Researcher: The target is prefoldin subunit beta from Thermoprotei: MVILSSIPQELPESVKSDIKRYQDVTEKLRLVLLNKQQVQIQLTEVNNALDELQKVDSETMVFKIIGNLMINKKKEDLISELSERKETLEIRLKSLEKQEKLLKDQLKDLENRIHKKLGGGIGGSTDIAG

The starting design is a 75-residue minibinder: SNERVNIAFFAETLAGRTMALPLNTKVDPSEEAILEAARRFRRQFEAAGEEPADIERILGIIKRFLRRMRDAARQ

This is the structural model for those sequences.
Amino acid sequence: MVILSSIPQELPESVKSDIKRYQDVTEKLRLVLLNKQQVQIQLTEVNNALDELQKVDSETMVFKIIGNLMINKKKEDLISELSERKETLEIRLKSLEKQEKLLKDQLKDLENRIHKKLGGGIGGSTDIAG
Amino acid sequence: SNERVNIAFFAETLAGRTMALPLNTKVDPSEEAILEAARRFRRQFEAAGEEPADIERILGIIKRFLRRMRDAARQ
């Protein structure tokens, strides 16, 4: 059986390769955006917690719940803990924003390459690179 | 007594988030008030995408605390 006779003649191999790379980068970008969203949610919650701690006075009871435990906490110790977590999340967010930009730039480049190879330019014919 | 208390719960979830759960309530809260506070907190956890079993564990701890506070206030 000759497998080559069953392959559709739809697109040049170089275009198929670019489309595969586009799909791969798209999936990576999707994961980065999901992670970015999770970090943004965590930053919102940490900022809300710090805002609530600013309202705490000497008569407010402060408790940390972790696992099956409820622990009375000093306001100052919890502020320090949450501030450190906020800094870590901000660094993570900046890293994810950088990754997002790089992946978006890669998609833009791949889109342009695929567009040129398929002759999708307005007002002119282009040769498909094979 | 109709005395009120401010409580700030900071719940750490299995996902590693810290959720701020502020509550102003009577030191002798009714069962309805306790359950309403729990429903409000549940909505916060659900909006954050937390796992249901984790939510109910944390709410159980909070409800037990509020019931103990109520019982102590009535002695």

Where do they meet?

Modeller: The binder's first strand pairs with a target strand through backbone hydrogen bonds to M61, F63 and I65. Its second strand lies against the target's helices, and its second helix covers target F63, I65 and M70. All structures and outcomes here are predictions, untested by experiment.

Researcher: With that design as the baseline, what does F10M/F65I do?

Modeller: The variant is expected to be a much weaker binder. Binder F10, on the first strand, sits among target A49, L53, V62 and L78, while F65, on the second helix, meets target F63 and M70. The variant cannot be placed reliably, and neither edit can be blamed alone.

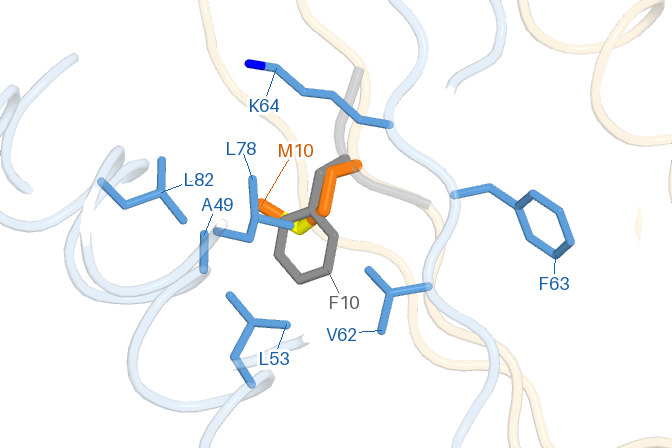
F10M near target A49, L53, V62 and L78, with the old side chain gray, the new one orange and target residues blue. Dashes in these pictures mark polar contacts in a single prediction; the text counts only contacts that most of the models share.

Researcher: What about F10V/L14D?

Modeller: The modelled interaction gets stronger, and this becomes the baseline. V10 keeps the strand pairing and still touches target L53 and L78. Loop position 14 has no stable target contact either way. Binder R17 gains a salt bridge to target E45, while binder T18 loses target L82. Valine suits strands and aspartate suits exposed loops, so either edit could contribute.

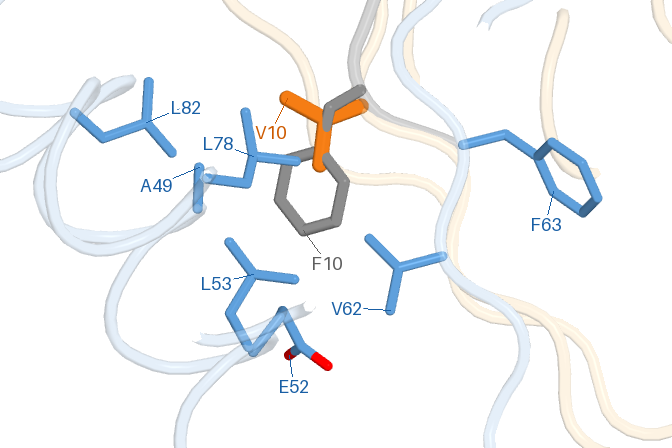
F10V among target A49, L53, V62 and L78.

Researcher: And R57A, in the second helix?

Modeller: It performs about the same in silico, so the baseline stands. Arginine rests against target G67 and hydrogen-bonds to its backbone. Alanine does neither, suggesting those contacts add little, although binder T18 also gains a backbone hydrogen bond to target E45.

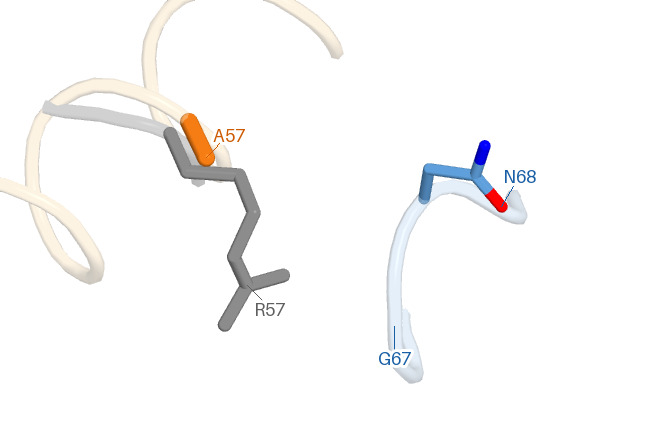
R57A beside target G67 and N68.

Researcher: How does N6L fare on the first strand?

Modeller: It underperforms badly in silico. Like asparagine, leucine touches target T60 and pairs with the backbone of target M61, so the contacts do not explain the drop.

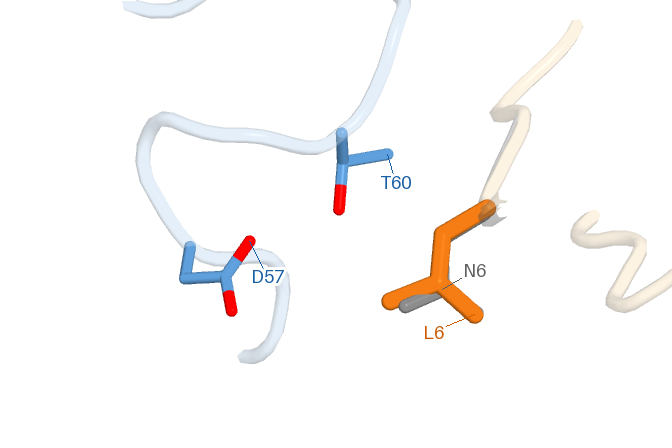
N6L near target D57 and T60.

Researcher: What happens with G16Y?

Modeller: The modelled interaction gets far weaker. Binder G16, in the second strand, makes a backbone hydrogen bond to target R85, whereas the variant has no dependable bound arrangement. Tyrosine may be too bulky here, or may disfavor a backbone shape that glycine allows.

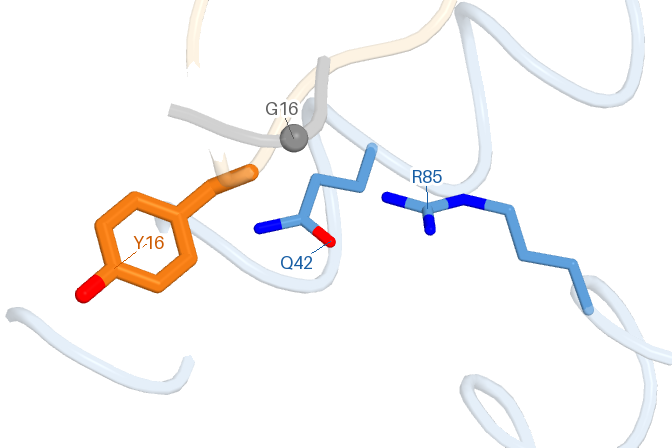
G16Y with target Q42 and R85.

Researcher: And the pair A11L/F65H?

Modeller: That is expected to be a weaker binder. On the first strand, L11 rests against target I65, which alanine only grazes, and binder H65 still meets target F63 and M70. Binder T18 gains contacts with target E45 and V46, but binder I58 loses target I65. Leucine might displace I58, or histidine might suit the nonpolar patch poorly; this round cannot separate them.

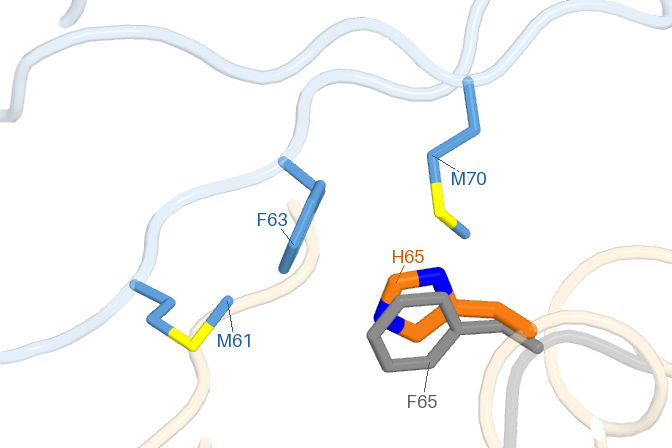
F65H beside target M61, F63 and M70.

Researcher: What does V10I/R17W give?

Modeller: It underperforms the baseline in silico. I10 keeps valine's contacts. On the second strand, W17 spreads over target Q38, I41, Q42 and E45 but gives up arginine's salt bridge to E45. The lost charge pairing may matter, though isoleucine's extra bulk could too.

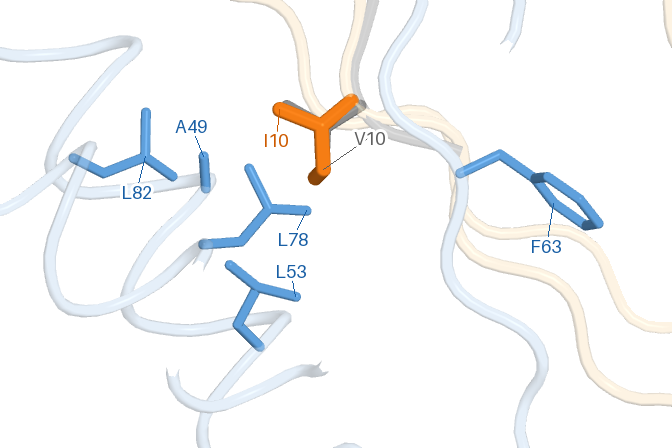
V10I among target A49, L53, F63 and L78.

Researcher: Suppose the round combines G16Y/A20S?

Modeller: A much weaker binder is expected. In the baseline, G16 bonds to target R85, and A20, also on the second strand, lies against target A49 and E52. The variant's placement is too uncertain to describe. G16Y alone has a similar effect, so this says little about serine.

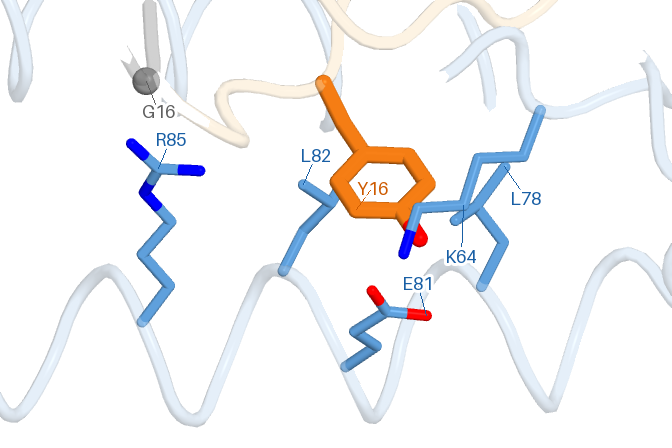
G16Y, with the variant laid onto the earlier design's pose, near target K64, L78, E81, L82 and R85.

Researcher: What about A8L on the first strand?

Modeller: It outperforms the baseline in silico and is carried forward. Alanine offers only backbone hydrogen bonds to target M61 and F63. Leucine keeps them and reaches target E52, L53 and V56. Binder V10 loses its contact with L53, but the longer nonpolar side chain probably fills space that alanine leaves empty.

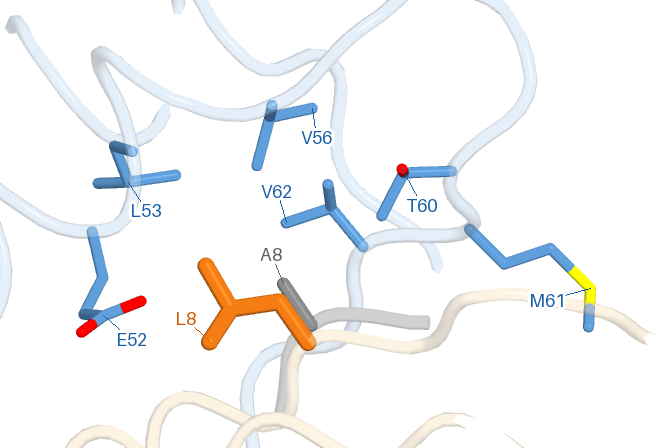
A8L beside target E52, L53, V56 and V62.

Researcher: How does R57A behave on this baseline?

Modeller: The modelled interaction is essentially unchanged, and R57 stays. Again the contacts with target G67 disappear, now with no gain elsewhere, which supports their being dispensable.

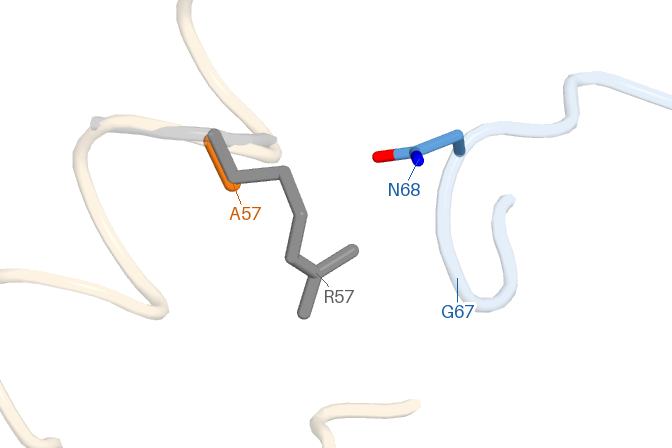
R57A near target G67 and N68.

Researcher: And N6E/F65G?

Modeller: The pair comes out about level in silico and is not kept. E6 preserves the contacts with target T60 and M61. G65 gives up target F63 and M70, and binder I7 loses target M61. The ring at 65 seems inessential in this combination, although the edits could offset each other.

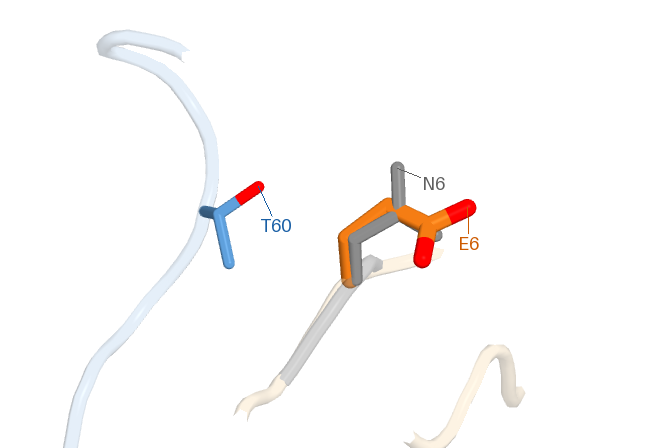
N6E beside target T60.

Researcher: What does P22Y do on the second strand?

Modeller: Predicted binding is about the same, so proline remains. It only brushes target E52, while tyrosine lies against target V56, and binder T18 gains a backbone hydrogen bond to target E45. The added contacts bring no evident benefit.

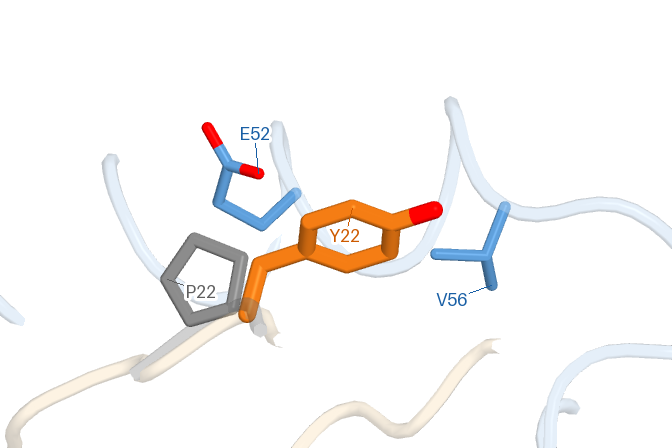
P22Y near target E52 and V56.

Researcher: And E50F, in a binder loop?

Modeller: This is expected to be a stronger binder, and it becomes the baseline. Glutamate puts a negative charge near target E45. Phenylalanine instead rests against that residue, and binder T18 gains both packing and a backbone hydrogen bond there. Relief of charge repulsion is a plausible cause, perhaps helped by the new contacts.

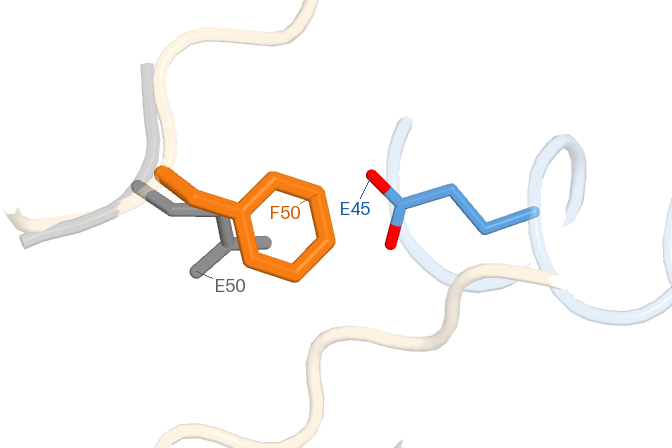
E50F beside target E45.

Researcher: What about A11V/I58V?

Modeller: The modelled interaction hardly changes, and neither edit is kept. V11 touches target I65 more fully than alanine does, and V58, in the second helix, retains its contact with the same residue. Binder F50 loses contact with target E45, hinting that removing the charge matters more than that packing.

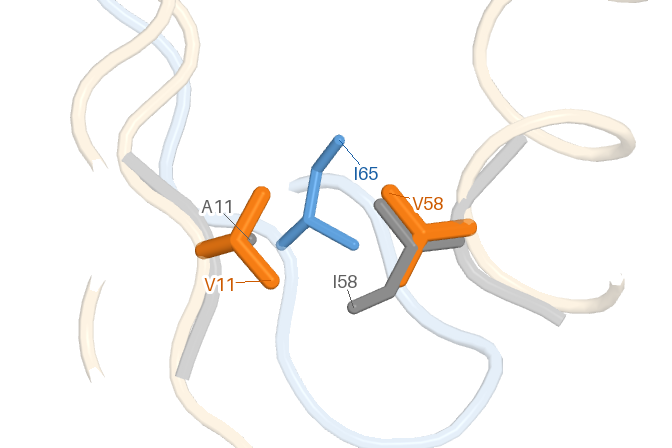
A11V and I58V around target I65.

Researcher: How does A15L fare?

Modeller: It roughly matches the baseline in silico, so alanine stays. In the loop between the strands, A15 makes a backbone hydrogen bond to target Q42. Leucine merely skims Q42, apparently finding little to bury itself against.

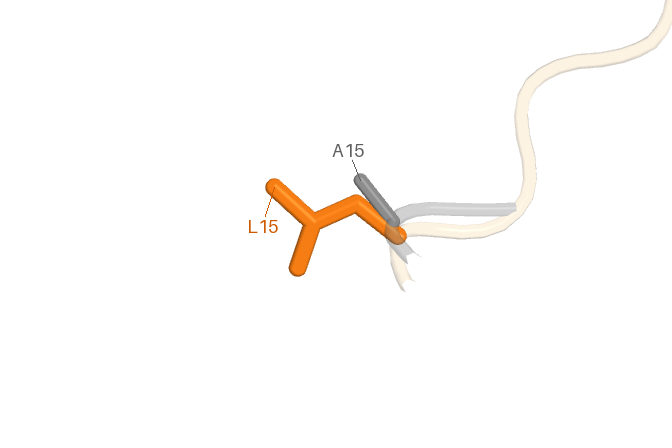
A15L, with no target residue close enough to be drawn.

Researcher: And T18V on the second strand?

Modeller: It is expected to bind about as well, leaving the baseline in place. Valine loses threonine's packing against target E45 but keeps the backbone hydrogen bond, suggesting that the hydroxyl is not needed.

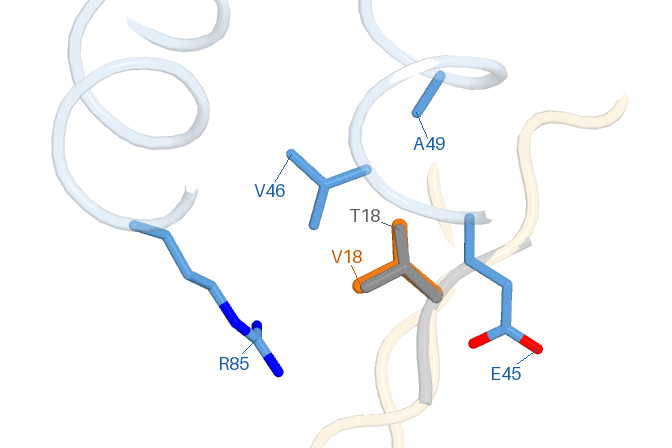
T18V near target E45, V46, A49 and R85.

Researcher: Which design ranks best overall?

Modeller: The one carrying A8L/F10V/L14D/E50F. It is expected to be a much stronger binder than the start, and its interface is predicted with confidence. Its sequence is: SNERVNILFVAETDAGRTMALPLNTKVDPSEEAILEAARRFRRQFEAAGFEPADIERILGIIKRFLRRMRDAARQ

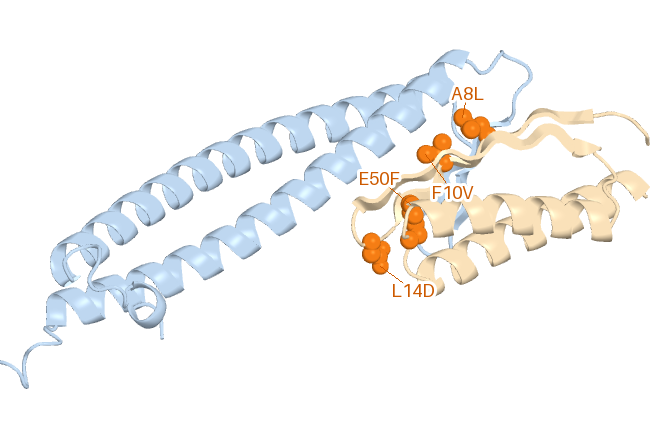
The whole final complex, with the target pale blue, the binder pale orange and the side chains of A8L/F10V/L14D/E50F as orange spheres.

Researcher: So what does this target want from a binder?

Modeller: The predictions favor a strand, binder positions 6 to 12, paired with target M61, F63 and I65 and nonpolar on both faces. On one face, leucine at 8 reaches target L53 and V56, and valine at 10 meets target L78, though its benefit is seen only together with aspartate at 14. On the other, binder I7 and F9 join the helix's I58, I61 and I62 to cover target M61, F63, I65 and M70.

Along the target's helices, they favor glycine at binder position 16 and charges compatible with target E45: an uncharged residue at binder 50 and probably arginine at 17. They disfavor tyrosine at 16, leucine at 6, and the pairs F10M/F65I, A11L/F65H and V10I/R17W. Extra bulk at 15 or 22 brings no clear predicted gain, and the arginine at 57 appears optional.